User: The target is a thioesterase superfamily protein from Alphaproteobacteria, possibly just one domain of it.

Target sequence: MTLDEANEVLRERFAPWIQDLRLAIEAIHDGRVRMRLPNSPHIARTGGMICGQALMATADTAMVFAVASRFGGFREMATVTQNTSFLRAARAGDLIAEIRILKAGRTLVFGEATMTVEGEDEPAAHATMTYAIAPAKA

Starting minibinder: SEKEERIKRLLKEFYELLDELEELFEKNPDDKKVQTMYRSAVSYEEVMEELSDAAKSAVLEEEKEYFIDSMEDIVDFFKEQLEELKAEQ

Here is the predicted structure of the unmutated complex.
């Protein structure tokens, strides 16, 4: 899956409110995704902090593409868990989410998202995620 | 049955891993990686119990095996994570 193909899917095939986040994939390869969430007023809370819902949606959306890049195509997936820790305020910049698959099991895929405001060293949020994957063949 | 023994073994292994992760967290409360994996494992306690119940009640053997495979994936994942965390200690 090329970067352009992935971004076209992101712009056209997700729910309208996900599209309104204006997420952009900056790198995608073999279970790793770098995704940008632009910091804009419509997702900011009082004090200019990106709301937690946008952070969780970014991680969940990016994991879909990480799985697709590992398995050579989109798969039907069901979320088993997402555990998100909000470590510090995400202010004054775009959020960069780095996703990687930690393990691709027989039926479950385990992933990790590290979300950092661009230009900062410490993550604003971190998530662990597990998805149940439909078998590839019949 | 063989599958029921696998389910019992996987539950036991999971709770042993959870105990080891808890001990590691108690010894390293400021380690973010340890904290993250312990919290993750705690959230899987209910998932493991639900998968066990689903596997026991499944009528089709293929379906029963699917749930057991999911339990095995969880146990294997946390075994691997625990080993990595210990190597960093």
């Amino acid at each position: 899956m090329t970067l352009d193909e992935a971004n076209e899917v992101l712009r056209e095939r997700f729910a309208p409110w996900i599209q309104d986040l204006r997420l952009a994939i900056e790198a995608i390869h073999d279970g790793r995704v770098r995704m940008r969430l632009p910091n804009s007023p419509h997702i900011a809370r009082t004090g200019g902090m990106i709301c937690g819902q946008a952070l969780m949606a970014t991680a969940d959306t990016a994991m879909v593409f990480a799985v697709a890049s590992r398995f050579g195509g989109f798969r039907e997936m069901a979320t088993v868990t997402q555990n998100t820790s909000f470590l510090r305020a995400a202010r004054a910049g775009d959020l960069i989410a780095e996703i990687r698959i930690l393990k691709a099991g027989r039926t479950l895929v385990f992933g990790e998202a590290t979300m950092t405001v661009e230009g900062e060293d410490e993550p604003a949020a971190h998530a662990t995620m597990t998805y149940a994957i439909a078998p590839a063949k019949a | 049955s063989e599958k029921e023994e696998r389910i019992k073994r996987l539950l036991k292994e999971f709770y042993e891993l959870l105990d080891e992760l808890e001990e590691l967290f108690e010894k390293n409360p400021d380690d973010k990686k340890v904290q993250t994996m312990y919290r993750s494992a705690v959230s899987y306690e209910e998932v493991m119990e639900e998968l066990s119940d689903a596997a026991k009640s499944a009528v089709l053997e293929e379906e029963k095996e699917y749930f057991i495979d999911s339990m095995e994936d969880i146990v294997d994942f946390f075994k691997e994570q625990l080993e990595e965390l210990k190597a960093e200690q």

Where does the binder sit?

Expert: Its second and third helices lie across the target's strands, around Asn83 and Phe110, and reach the loop from Gly105 to Thr107. All structures and binding outcomes here are computed predictions, with no assay behind them.

User: Each step modifies the incumbent, the best design so far. What does T36I/S40N do in the binder's second helix?

Expert: Thr36 only grazes the target's His126 and Thr128, and Ser40 its Asn83 and Thr128. The pair is expected to enhance affinity and becomes the incumbent. Ile36 packs against His126, Asn40 hydrogen-bonds to Asn83, and the binder's Tyr66 gains a backbone hydrogen bond. Longer side chains probably close gaps, though neither earns separate credit.

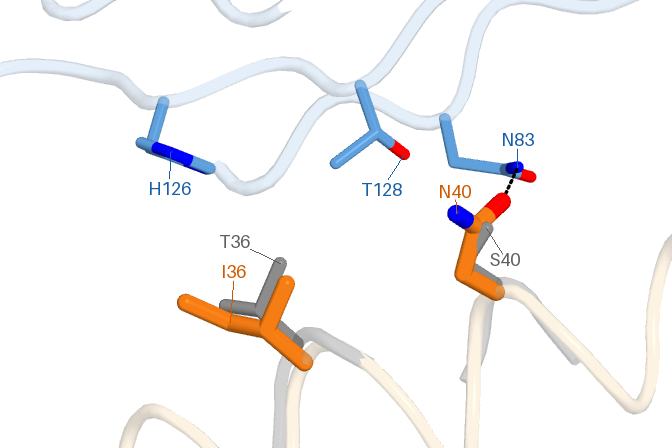
T36I/S40N beside the target's Asn83, His126 and Thr128, with old side chains gray, new ones orange and target residues blue. These views use one predicted model apiece and draw its polar contacts as dashes; the text goes by what most predictions agree on, which may be fewer bonds.

User: And F77D, in the third helix?

Expert: Phe77 rests on the target's Leu102, Lys103 and Phe110. Computed binding goes down sharply, and no reliable pose emerges. A small, charged carboxylate probably cannot cover this greasy patch.

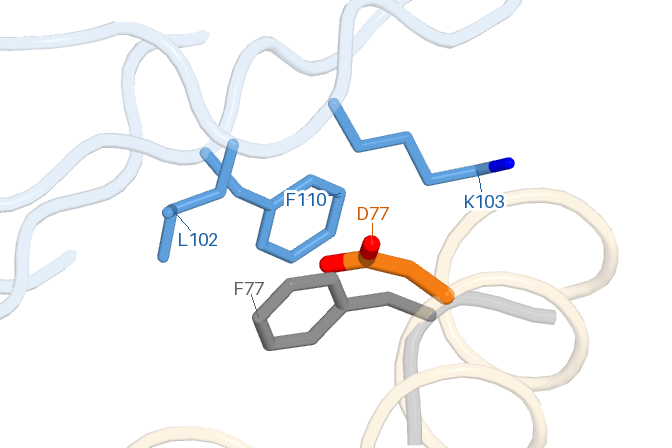
F77D, overlaid on the earlier pose, near the target's Leu102, Lys103 and Phe110.

User: What about Y66M/E72V/I74N?

Expert: Tyr66 lies against the target's Thr107 and Pro135 and hydrogen-bonds to its Ile133 backbone. Glu72 forms a salt bridge with Arg106, while Ile74 packs against Leu108 and Phe110. This variant ranks far lower. Met66 and Asn74 hardly reach the target, and Val72 touches Arg106 without a charge to pair. Lost packing is a plausible cause.

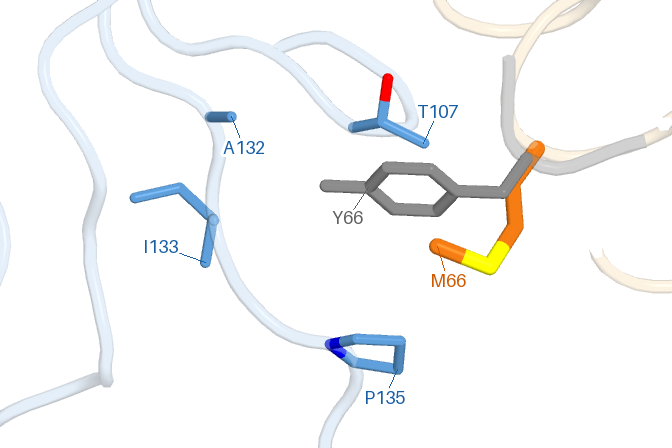
Y66M with the target's Thr107, Ala132, Ile133 and Pro135.

User: How does D69W fare?

Expert: Asp69 leans on the target's Arg106. The ranking is essentially unchanged, so the incumbent stays. Trp69 contacts both Arg106 and Thr107, while the binder's Glu72 stops packing against Arg106. The gain and loss may cancel.

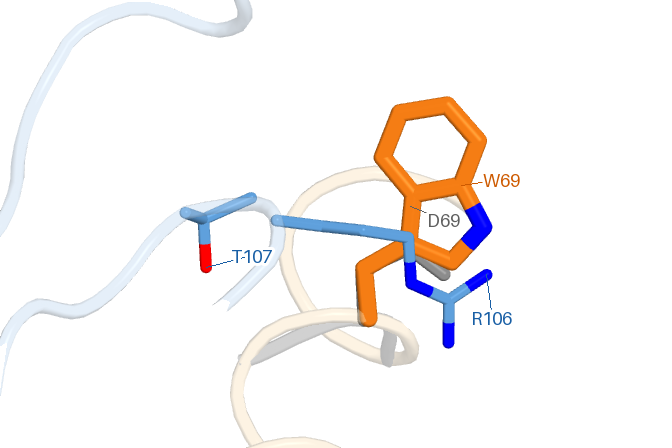
D69W beside the target's Arg106 and Thr107.

User: And V47Y/S70W/F77Y?

Expert: Val47 meets the target's Val80, Ser70 hydrogen-bonds to its Thr107 and touches Leu108, and Phe77 covers the greasy patch. Together the replacements are expected to reduce affinity greatly, and the placement becomes uncertain. All add bulk, so crowding is plausible, but none can be singled out.

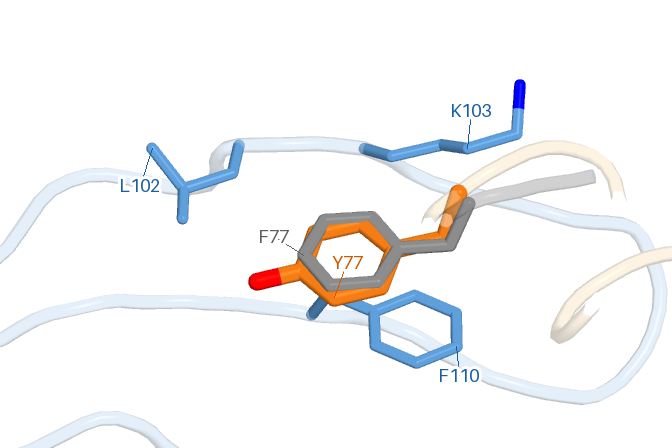
F77Y with the target's Leu102, Lys103 and Phe110.

User: What happens with D73E?

Expert: Asp73 hydrogen-bonds to the target's backbone at Arg106, Thr107 and Leu108, and to the Thr107 side chain, while packing against Gly105, Arg106, Leu108 and Phe110. Computed binding goes down. Glu73 keeps the hydrogen bonds but packs only against Gly105 and Thr107, and the binder's Glu72 loses Arg106. The extra methylene seems to spoil a close fit.

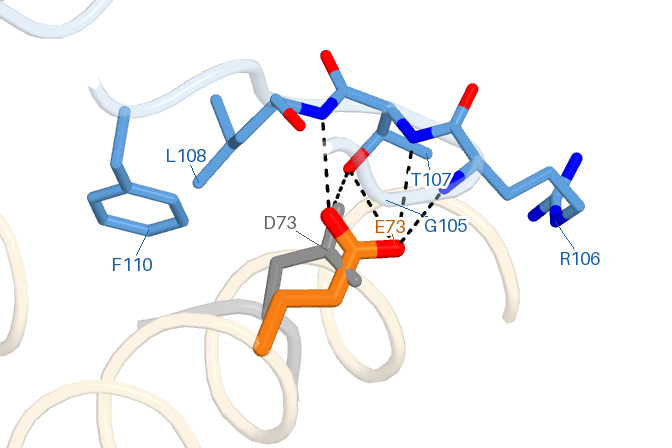
D73E among the target's Gly105, Arg106, Thr107, Leu108 and Phe110.

User: What about Y66F/E72Q?

Expert: Tyr66 supplies ring packing and the bond to the target's Ile133, and Glu72 pairs with its Arg106. Computed binding holds about level, and the incumbent remains. Phe66 keeps the packing without the hydrogen bond. Gln72 loses steady contact, but the binder's Asp69 now pairs with Arg106. The hydroxyl appears dispensable, and one acid may cover for another.

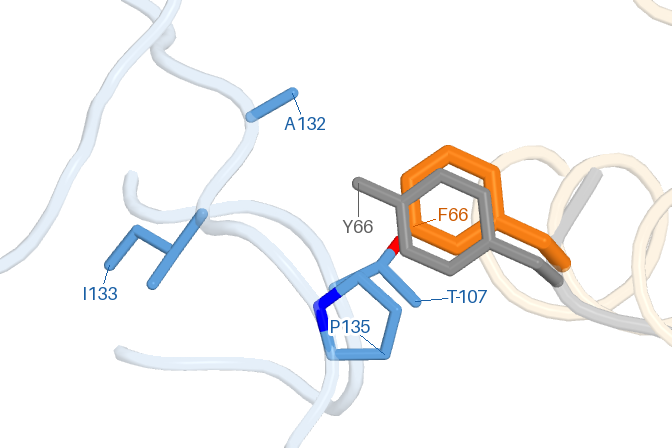
Y66F near the target's Thr107, Ile133 and Pro135.

User: And I36L/Y66Q/E80Q?

Expert: Ile36 sits against the target's His126, Tyr66 against its Thr107 and Pro135, and the binder's Glu80 makes a salt bridge with Lys103. The result ranks much lower. Leu36 retains its contact, but both glutamines merely brush the target, and the binder's Val47 leaves the target's Val80. Losing the ring, the charge or both could be responsible.

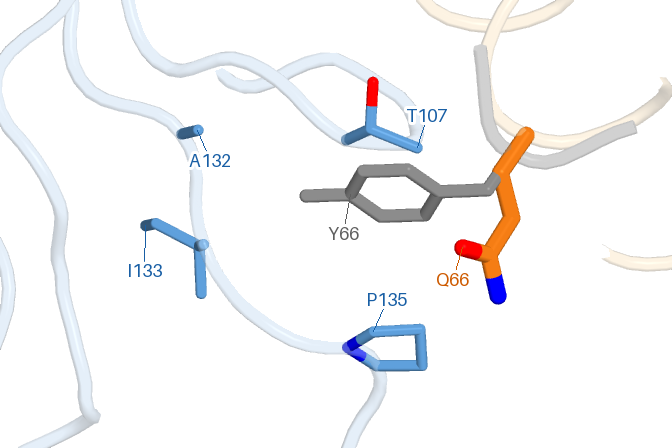
Y66Q near the target's Thr107, Ile133 and Pro135.

User: How about I74N/F77Y/E80A?

Expert: Ile74 and Phe77 share the hydrophobic surface around the target's Phe110, and Glu80 pairs with its Lys103. A large drop in computed binding follows. Tyr77 preserves the ring's contacts, but Asn74 makes little contact, Ala80 has no steady partner, and the binder's Asp73 loses Phe110. Thinner packing and the missing salt bridge are likely contributors.

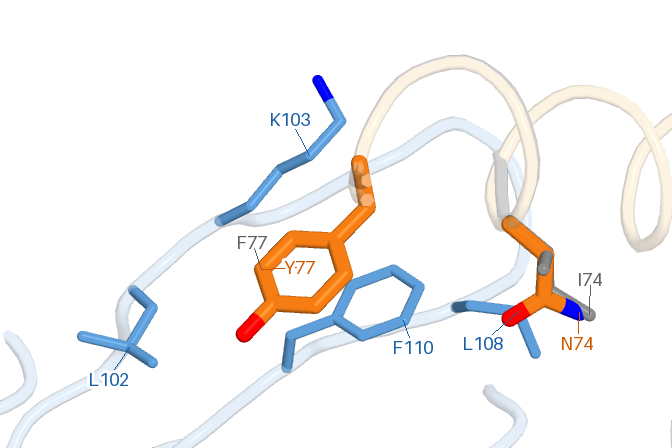
I74N/F77Y with the target's Leu102, Lys103, Leu108 and Phe110.

User: What does S43T/E72D do?

Expert: Ser43 hydrogen-bonds to the target's Asn83, and Glu72 both packs and pairs with its Arg106. This step ranks about even and is not carried forward. Thr43 keeps the hydrogen bond and adds packing, while Asp72 keeps only the salt bridge. Preserved polar interactions probably explain the tie.

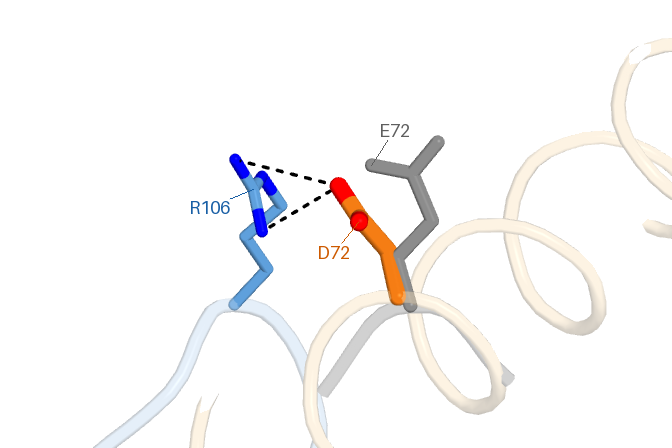
E72D beside the target's Arg106.

User: And N40G/D69K/E80Q?

Expert: Asn40 bonds to the target's Asn83, Asp69 touches its Arg106, and Glu80 pairs with Lys103. Computed binding falls steeply, leaving no dependable pose. Glycine can weaken a helix, lysine may repel Arg106, and glutamine lacks the charge for Lys103. Any of these could matter.

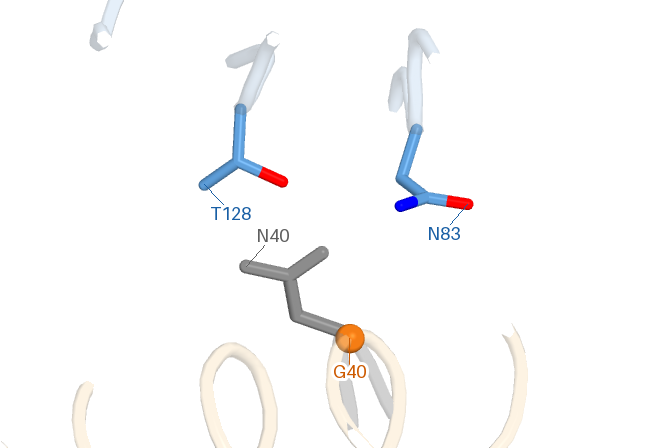
N40G, overlaid on the earlier pose, near the target's Asn83 and Thr128.

User: What about F77M?

Expert: Phe77 spans the target's Leu102, Lys103 and Phe110. Methionine is expected to reduce affinity, though less than aspartate. It keeps Lys103 and Phe110 but misses Leu102, suggesting that a flexible hydrophobic chain only partly substitutes for the broad ring.

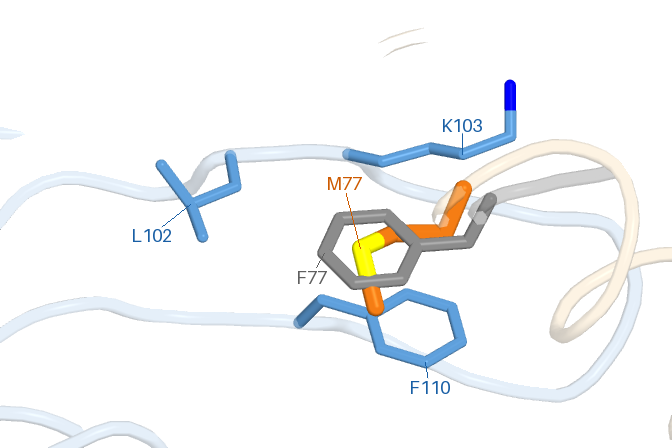
F77M against the target's Leu102, Lys103 and Phe110.

User: And Y44L, in the second helix?

Expert: Tyr44 hydrogen-bonds to the target's Thr81 and Thr130 and packs against them and Phe110. Computed binding goes up, making this the incumbent. Leu44 only skims those residues, while the binder's Asp69 gains a salt bridge with Arg106. The contacts don't readily explain the improvement.

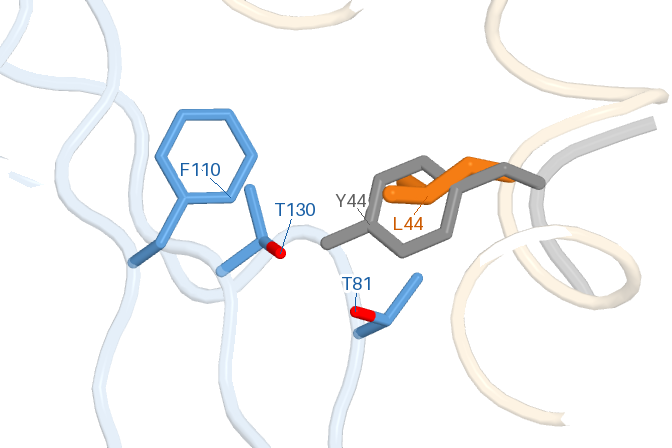
Y44L near the target's Thr81, Phe110 and Thr130.

User: How does S43Y/F77L compare?

Expert: Ser43 bonds to the target's Asn83, and Phe77 covers its hydrophobic patch. The variant ranks far below the incumbent. Tyr43 touches Asn83 without the hydrogen bond, and Leu77, like methionine, misses Leu102. Both losses may contribute.

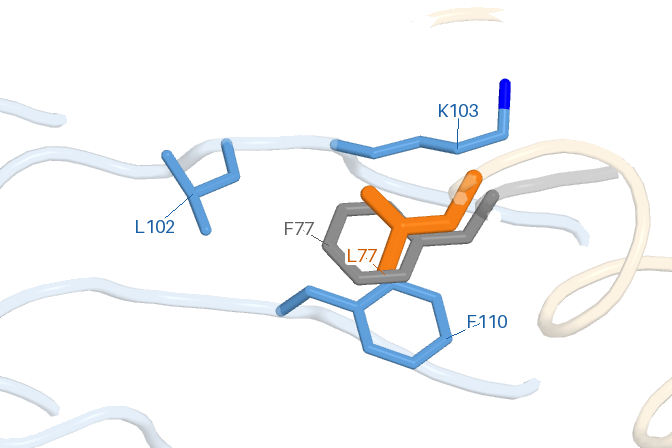
F77L with the target's Leu102, Lys103 and Phe110.

User: What about D69H/D73E?

Expert: Asp69 now pairs with the target's Arg106, and Asp73 nestles into the same loop. The combination is expected to reduce affinity. His69 keeps packing but loses the salt bridge, Glu73 again gives up packing on Leu108 and Phe110, and the binder's Tyr66 loses Ile133 and Pro135. D73E already ranks lower alone, so histidine's share is unclear.

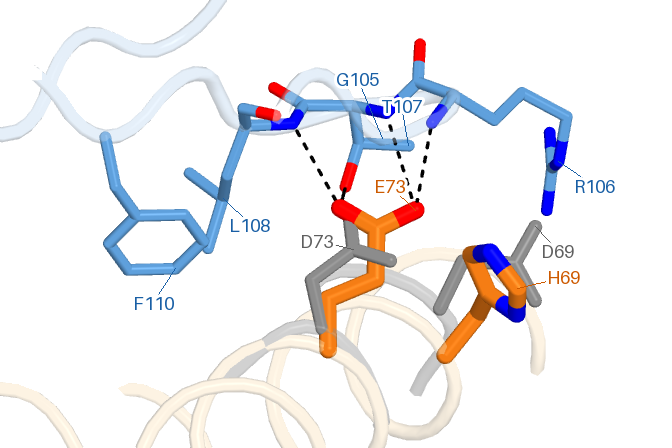
D69H/D73E along the target's Gly105 to Leu108, with Phe110.

User: And K33R/N40Y/M48S, in the second helix?

Expert: Lys33 and Met48 have no lasting target contact, while Asn40 bonds to the target's Asn83 and touches its Thr128. This design ranks higher and becomes the incumbent. Tyr40 packs against Phe110 and Thr128 and hydrogen-bonds to Thr130 and the Met129 backbone. Arg33 pairs with Glu112, despite the like-charged Arg100 nearby, and Ser48 stays clear. Tyr40 may exploit room left by Y44L, but its contribution is not isolated.

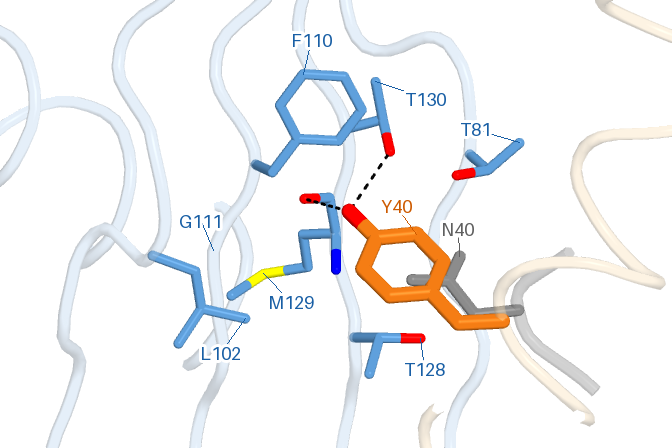
N40Y among the target's Phe110, Thr128, Met129 and Thr130.

User: Which design is best overall?

Expert: That one, carrying K33R/T36I/S40Y/Y44L/M48S relative to the start. It ranks far above the starting design, with a confidently predicted interface.

Final sequence: SEKEERIKRLLKEFYELLDELEELFEKNPDDKRVQIMYRYAVSLEEVSEELSDAAKSAVLEEEKEYFIDSMEDIVDFFKEQLEELKAEQ

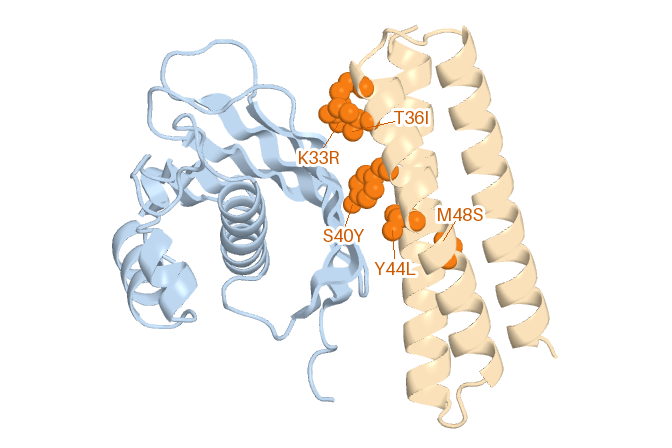
The final complex, with the target pale blue, the binder pale orange and side chains that differ from the start as orange spheres.

User: So what does this target want from a binder?

Expert: In the third helix, the predictions most clearly favor Phe77 over the target's Leu102, Lys103 and Phe110, and the short Asp73 against its loop backbone. Combined replacements also suggest keeping an aromatic ring at binder position 66, hydrophobic Ile74 and acidic Glu80. Positions 69 and 72 are more tolerant, although an acid near the target's Arg106 seems useful.

In the second helix, they favor leucine over tyrosine at 44. With less certainty, they favor Ile36 on the target's His126, Tyr40 reaching its Phe110 and Thr130, Arg33 near Glu112, and a small hydroxyl side chain at 43 for Asn83.

They disfavor aspartate or aliphatic side chains at 77, glutamate at 73, and enlarging 47, 70 and 77 together. Extra contacts alone do not guarantee better predicted binding.